# Mutating a minibinder against a DUF3168 protein

The target was a DUF3168 domain-containing protein from Rhodobacterales.

Target sequence: MADGYALELQKALVAALKSSADVSALVAGRIYDHPPDGASLPYIRIGGIVPRPVRAQASRAAILTYSMEVHSRSGGSGRVEATKIGHAVTEALNEREDALASADLAVVQNHWITTTVERNNDGETYSAIVAFEALISG

Starting binder: MSPRERLKAKAREYAEGVLRGEISEEELEAWLRSLSKEQRRQAVHELFRLFPNEPVLFNLAVVFAPR

A model of the two together, with the target as the first chain:
Amino acid sequence: MADGYALELQKALVAALKSSADVSALVAGRIYDHPPDGASLPYIRIGGIVPRPVRAQASRAAILTYSMEVHSRSGGSGRVEATKIGHAVTEALNEREDALASADLAVVQNHWITTTVERNNDGETYSAIVAFEALISG
Amino acid sequence: MSPRERLKAKAREYAEGVLRGEISEEELEAWLRSLSKEQRRQAVHELFRLFPNEPVLFNLAVVFAPR
Repeated sequence: MADGYALELQKALVAALKSSADVSALVAGRIYDHPPDGASLPYIRIGGIVPRPVRAQASRAAILTYSMEVHSRSGGSGRVEATKIGHAVTEALNEREDALASADLAVVQNHWITTTVERNNDGETYSAIVAFEALISG
Repeated sequence: MSPRERLKAKAREYAEGVLRGEISEEELEAWLRSLSKEQRRQAVHELFRLFPNEPVLFNLAVVFAPR
């Protein structure tokens, strides 16, 4: 059941992020499921979209947890770019159920959970993981 | 290896152990609970990054992420 919504949620997320002026200003439409080899930084990759085991089965609701992965190059200020993009992603998605609605998907709640920003082991790039929980009406 | 790199390596080892059935979910949870807030942020970041398609690990990262 939750797996059947993952593709539709992915489509909605990409559309919502591409429609955000703040996100577009930062990543220029570089929002990927599978980034091409040599993709220019910064970009956003669709992270995990996975079911959460829940006991809210009476309404046939599903909960999907998911992440957006921000990838950026280290700048003079360290993690600033990844943090800015993570914030823009959060503003575009948190509590924006209207932006995620479609004929095939009814998102009842879309809540930001956390953002983690870390320098990658290469010392040259940063990752931000922006995680959300979506309650989907079934 | 730096303390940050050691922490990331430990998170990976625990996660892989859970996936292989060699480490229980409860053992990983106990380890995550033992970490400082900053260490836990780093550990859950690695779980999100390395195992985005493993529901057990992804949802544990969600549960233990510092707010």

All structures and effects on binding were computed, not measured.

## 1. H45I, V62M

With H45I and V62M, the modelled interface deteriorated sharply, leaving no reliable binding mode. Binder His45 had nestled against two target strands, hydrogen bonding to Thr116's backbone and side chain, which an isoleucine side chain cannot do. Binder Val62 had touched target Thr65 and Ile113, so either mutation could have been responsible.

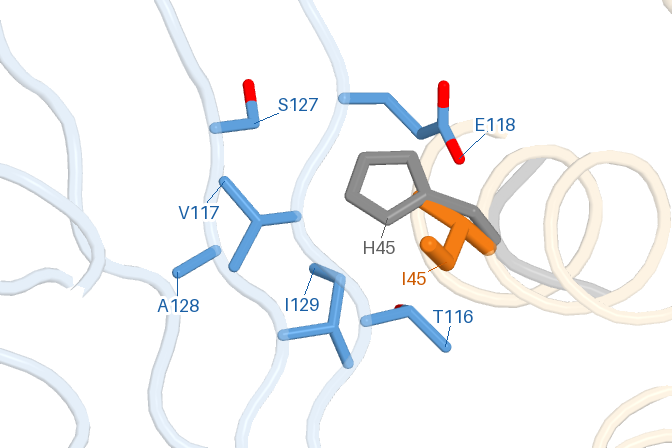
H45I overlaid on the baseline pose near target Thr116 and Ile129, with the old side chain gray, the new orange and target residues blue. Here and below, any dashes link polar atoms that lie close in one sampled model; the description keeps to bonds found in a majority of the models.

## 2. L50Q, N53Q

The L50Q, N53Q mutant ranked higher and became the baseline. Binder position 50 made no persistent target contact and 53 only grazed the surface around target Val50, before and after. The benefit may have been indirect: binder His45 gained a hydrogen bond to target Ser127, and binder Arg49 gained bonds to target Asn120 and Ser127.

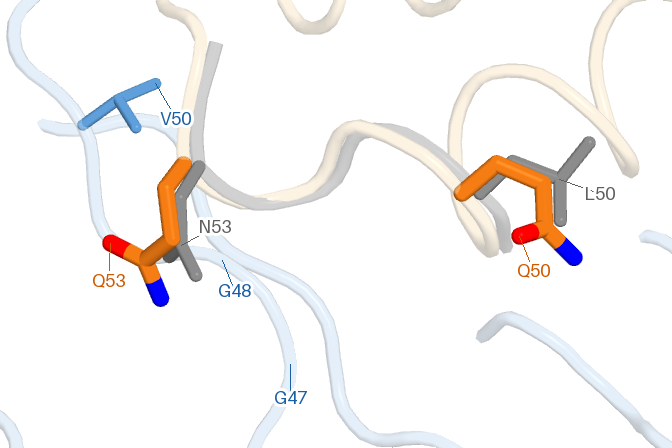
N53Q and L50Q with target Gly47, Gly48 and Val50.

## 3. E38K, F58L, N59H

Together, E38K, F58L and N59H improved the modelled interface and were kept. E38K removed a negative charge near target Glu118, plausibly easing repulsion. The smaller Leu58 retained only Val50 from phenylalanine's target patch, while binder Phe48 left target Thr114 and picked up Thr65 and Ser67. N59H traded hydrogen bonds to target Pro51 and Thr65 for packing against Pro53. No mutation could be credited alone.

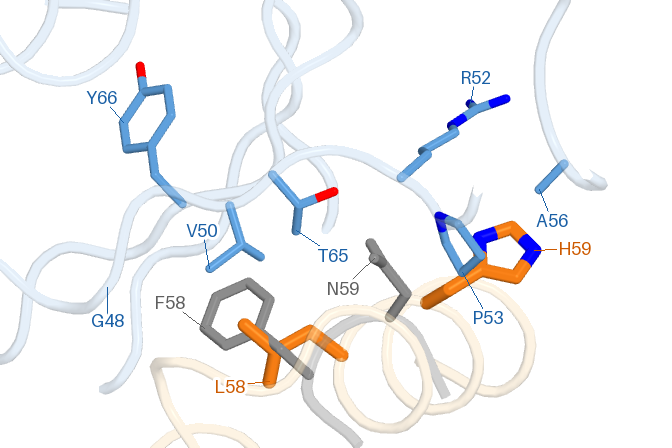
F58L and N59H with target Val50, Pro53 and Thr65.

## 4. R41E, F48I, P66Q

Combining R41E, F48I and P66Q ranked far lower, and the binder could not be placed reliably. Its Phe48 ring had covered target Thr65, Ser67, Ile129 and Ala131, a span isoleucine may not fill. Binder Arg41 had also leaned on target Thr116, and binder Pro66's backbone had hydrogen bonded to target Thr114.

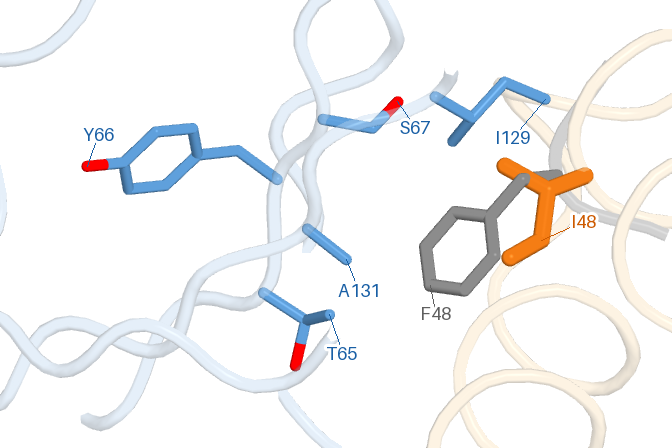
F48I with target Thr65, Ser67, Ile129 and Ala131.

## 5. R41I, H45S, R49K

R41I, H45S and R49K were expected to reduce affinity greatly, and gave no convincing complex. All three altered the face of binder helix 3 that met target Thr116, Asn120 and Ser127. Serine lacks histidine's reach and lysine lacks arginine's branched tip, so the hydrogen-bond network probably suffered.

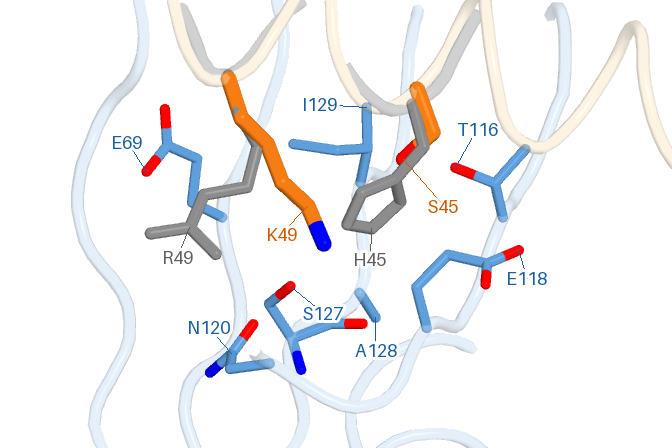
H45S and R49K overlaid on the baseline pose near target Thr116, Asn120 and Ser127.

## 6. R49K, P55L

The modelled interface deteriorated with R49K and P55L, and the binder sat differently. Its Arg49 had hydrogen bonded to target Asn120 and Ser127, whereas lysine only brushed target residues 119 to 121. Binder Leu55 lost proline's packing against target Val50 and Pro51. Either loss might explain the shift.

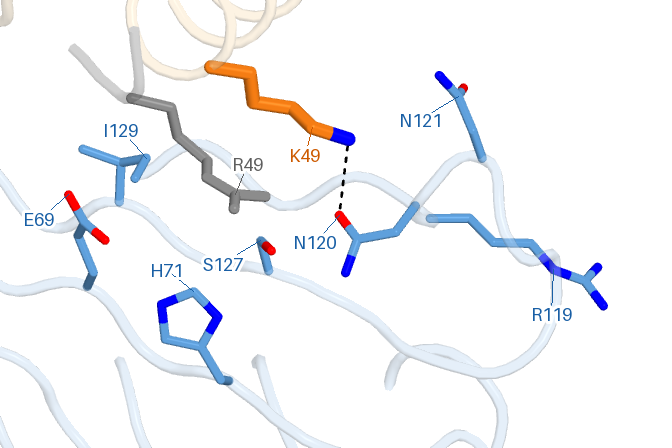
R49K with target Arg119, Asn120, Asn121 and Ser127.

## 7. Q42N, A43V

Q42N and A43V were expected to enhance affinity and joined the baseline. In binder helix 3, the shorter Asn42 largely withdrew from target Glu118, while position 43 remained without a stable contact. Binder Lys8 exchanged a hydrogen bond to target Arg119's backbone for a salt bridge with Glu118, perhaps because that carboxylate had become more accessible.

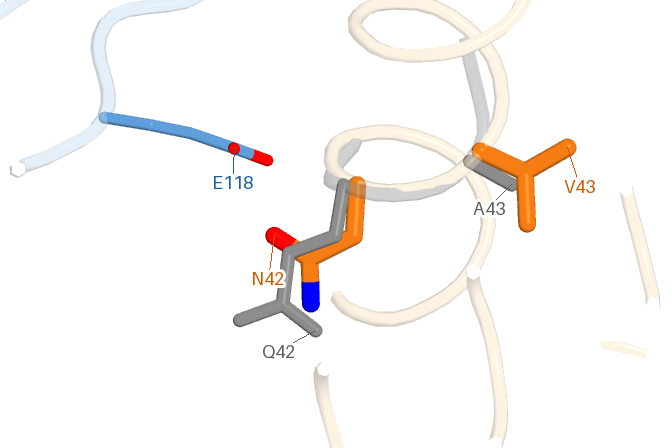
Q42N and A43V with target Glu118.

## 8. E5I, F48M, A65V

The E5I, F48M, A65V mutant ranked far lower, with its placement uncertain. Methionine is hydrophobic but flexible, and may have replaced the flat ring poorly over target Ile129 and Ala131. However, A65V also added bulk where alanine had met target Thr114, and E5I altered a faint contact with target Asn121.

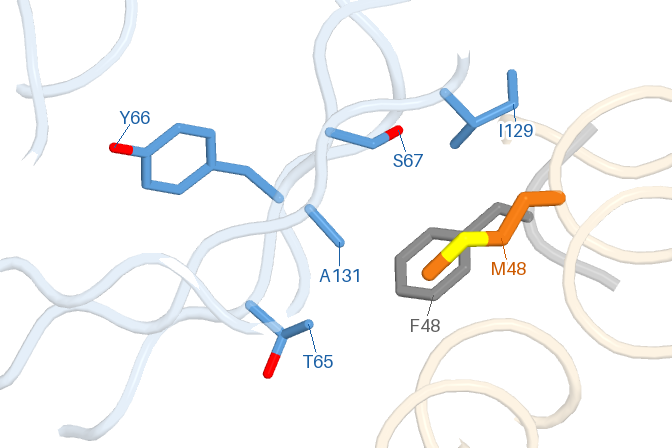
F48M with target Thr65, Ser67, Ile129 and Ala131.

## 9. E5N, P52T

After E5N and P52T, the modelled interface deteriorated severely, and no dependable arrangement emerged. Binder Glu5 had only skimmed target Asn121, and binder Pro52 target residues 48 to 50, so contacts did not explain this. Proline's rigidity may have shaped the loop between binder helices 3 and 4.

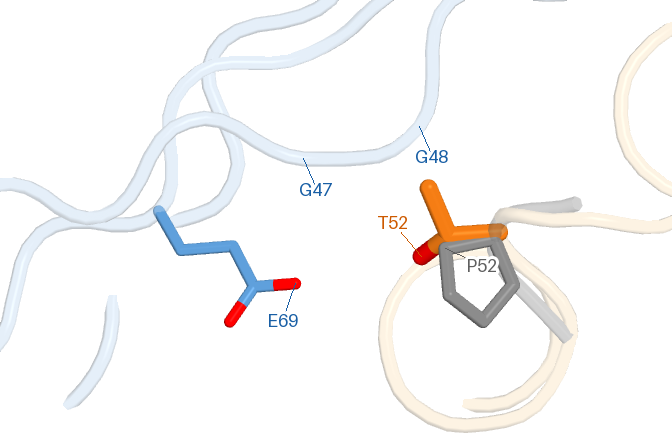
P52T overlaid on the baseline pose near target Gly47, Gly48 and Glu69.

## 10. R41Q, N42E, R67M

R41Q, N42E and R67M together ranked lower. Binder Gln41 still rested against target Thr116, while R67M gave up a marginal contact with target Ile113. Binder Glu42 put negative charge beside target Glu118, a likely penalty. The binder also lost its Lys8 salt bridge and Pro66 backbone hydrogen bond.

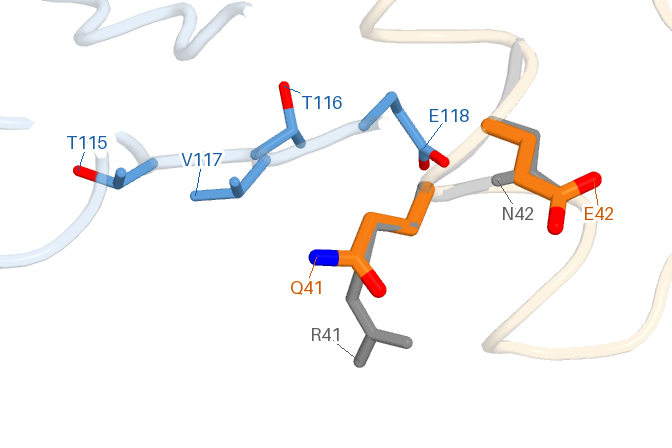
R41Q and N42E with target Thr116 and Glu118.

## 11. E5I, R67V

Pairing E5I with R67V was expected to reduce affinity. Binder Ile5 grazed target Asn121 as glutamate had, and binder Val67 lost arginine's light touch on target Ile113. These small differences offered no clear explanation.

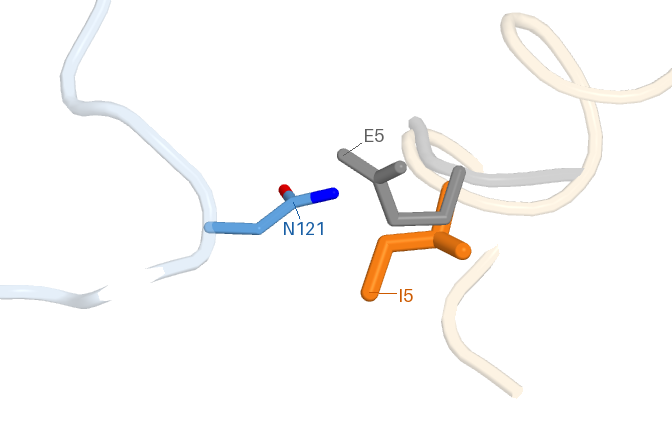
E5I with target Asn121.

## 12. R49F, E54L, R67W

The mutant carrying R49F, E54L and R67W ranked far lower and lacked a trustworthy binding mode. Phenylalanine could not supply arginine's hydrogen bonds to target Asn120 and Ser127. That seemed the likeliest cause, since binder Glu54 and Arg67 had scarcely reached target Val50 and Ile113, respectively.

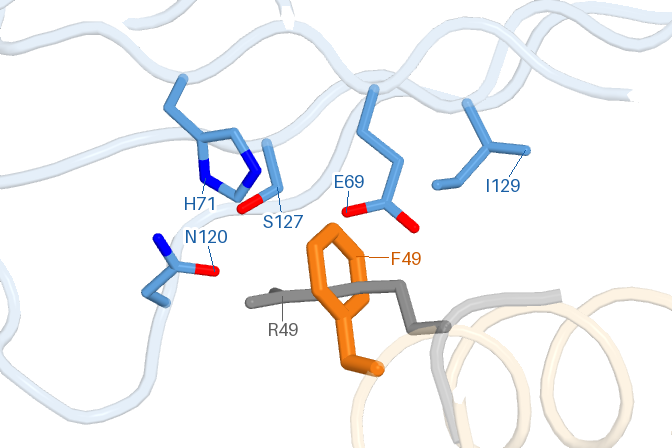
R49F with target Asn120, Ser127 and Ile129.

## 13. V44Y, H45L, V56L

With V44Y, H45L and V56L, predicted affinity fell steeply and the binder's position became uncertain. Leucine could not reproduce histidine's side-chain hydrogen bonds to target Thr116 and Ser127. The binder's two valines had lightly touched target Thr114 and Pro53, where larger replacements may also have caused crowding.

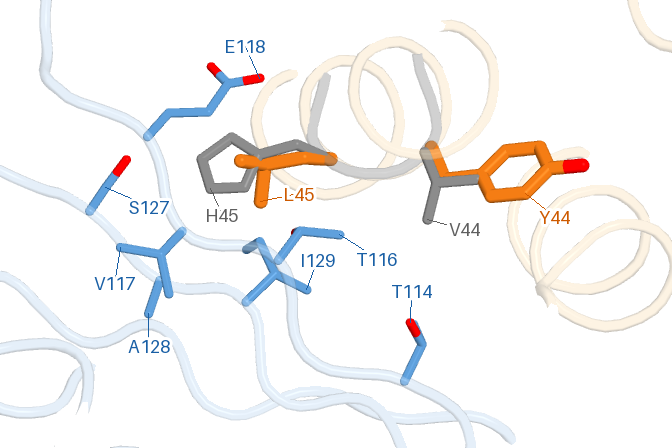
H45L and V44Y overlaid on the baseline pose near target Thr114, Thr116 and Ser127.

## 14. R4K, P66M

R4K with P66M made the modelled interface deteriorate greatly. Binder Lys4 preserved the salt bridge to target Glu118 but lost arginine's hydrogen bonds to target Asn121 and the Arg119 backbone, suggesting charge alone was insufficient. P66M also replaced the backbone bond to target Thr114 with packing against Ile113, and binder Arg49 and Pro55 each lost some packing.

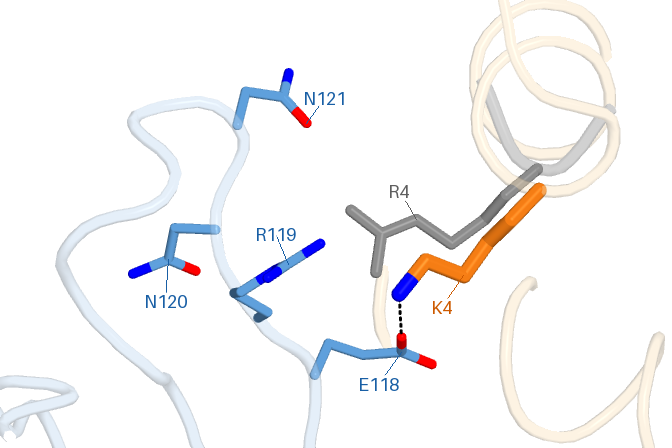
R4K with target Glu118, Arg119 and Asn121.

## 15. R4L, E25D

R4L and E25D were expected to reduce affinity substantially. Binder Leu4 kept none of arginine's polar contacts around target Glu118. In binder helix 2, Asp25 lost glutamate's salt bridge to target Arg55, perhaps because it was one carbon shorter.

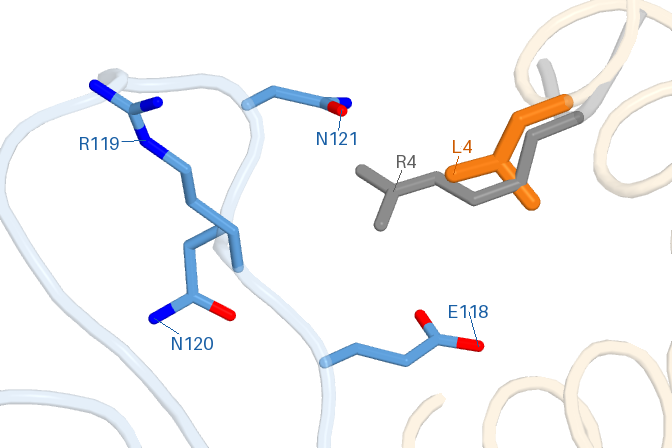
R4L with target Glu118, Arg119 and Asn121.

## 16. R4E, F48N, H59Q

The R4E, F48N, H59Q mutant ranked far lower, without a credible complex. It reversed the charge that had paired with target Glu118, put a small polar group in place of the ring over target Ile129, and replaced the histidine lying against target Pro53 and Ala56. Each could have contributed.

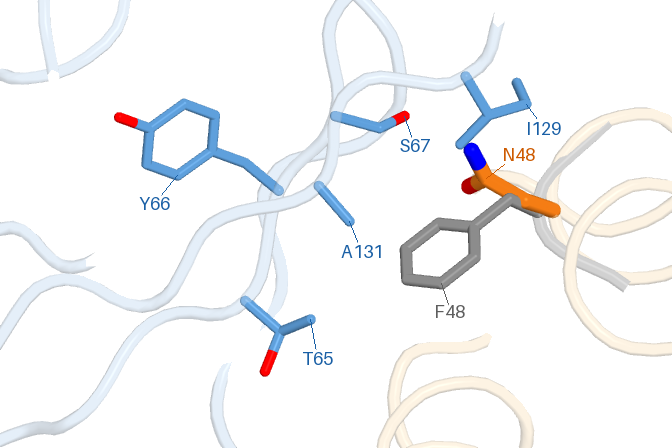
F48N overlaid on the baseline pose near target Thr65, Ser67 and Ile129.

## 17. F48G, P55A

On introducing F48G and P55A, the modelled interface deteriorated drastically, leaving the binding mode unresolved. Glycine removed the entire side chain that had covered target Ile129 and its neighbors, and alanine offered less surface to target Val50 and Pro51. Lost packing was the probable cause.

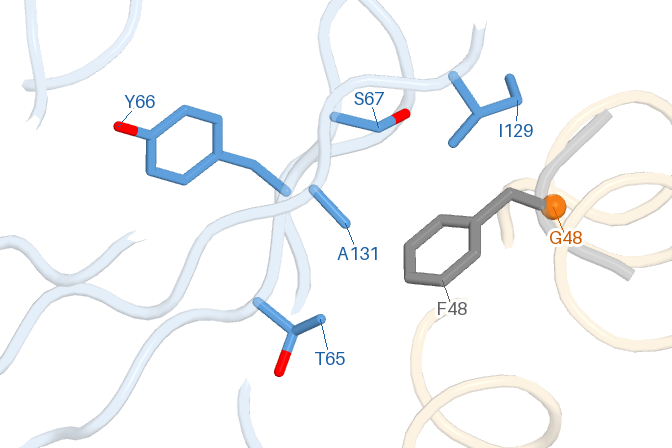
F48G overlaid on the baseline pose near target Thr65, Ile129 and Ala131.

## The final design and what the target favored

The best design carried L50Q, N53Q, E38K, F58L, N59H, Q42N and A43V, from mutants 2, 3 and 7. It ranked far above the start, with a confidently predicted interface.

Final binder: MSPRERLKAKAREYAEGVLRGEISEEELEAWLRSLSKKQRRNVVHELFRQFPQEPVLLHLAVVFAPR

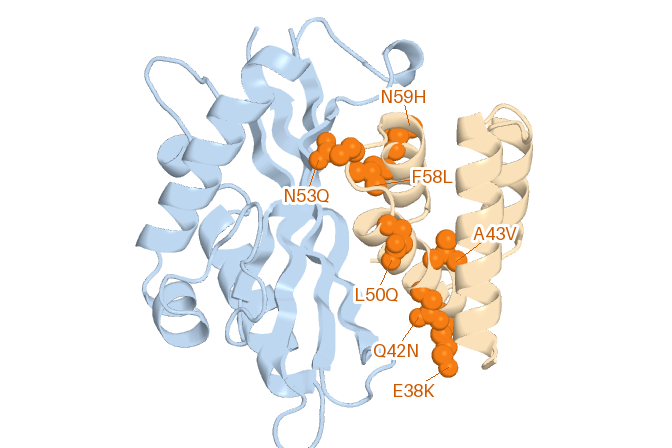
The final complex, with the target pale blue, the binder pale orange and side chains differing from the start as orange spheres.

The predictions favored a helix laid against the target's strands, with binder His45 hydrogen bonding to target Thr116 and Ser127, binder Arg49 reaching target Asn120 and Ser127, and binder Phe48 covering target Ile129 and Ala131 with an aromatic ring. Target Glu118 was best matched by positive charge from binder Arg4 and Lys8, with arginine adding hydrogen bonds. Around this core, binder Glu25 paired with target Arg55, the binder's Pro55, Leu58, His59, Val62 and Ala65 supplied packing, and its Pro66 backbone bonded to target Thr114.

The predictions disfavored acidic residues near target Glu118, loss of the binder's prolines at 52, 55 and 66, and every tested replacement of its Arg4, His45, Phe48 or Arg49, even lysine for arginine. Because mutations always came in groups, these preferences for individual positions remained inferences.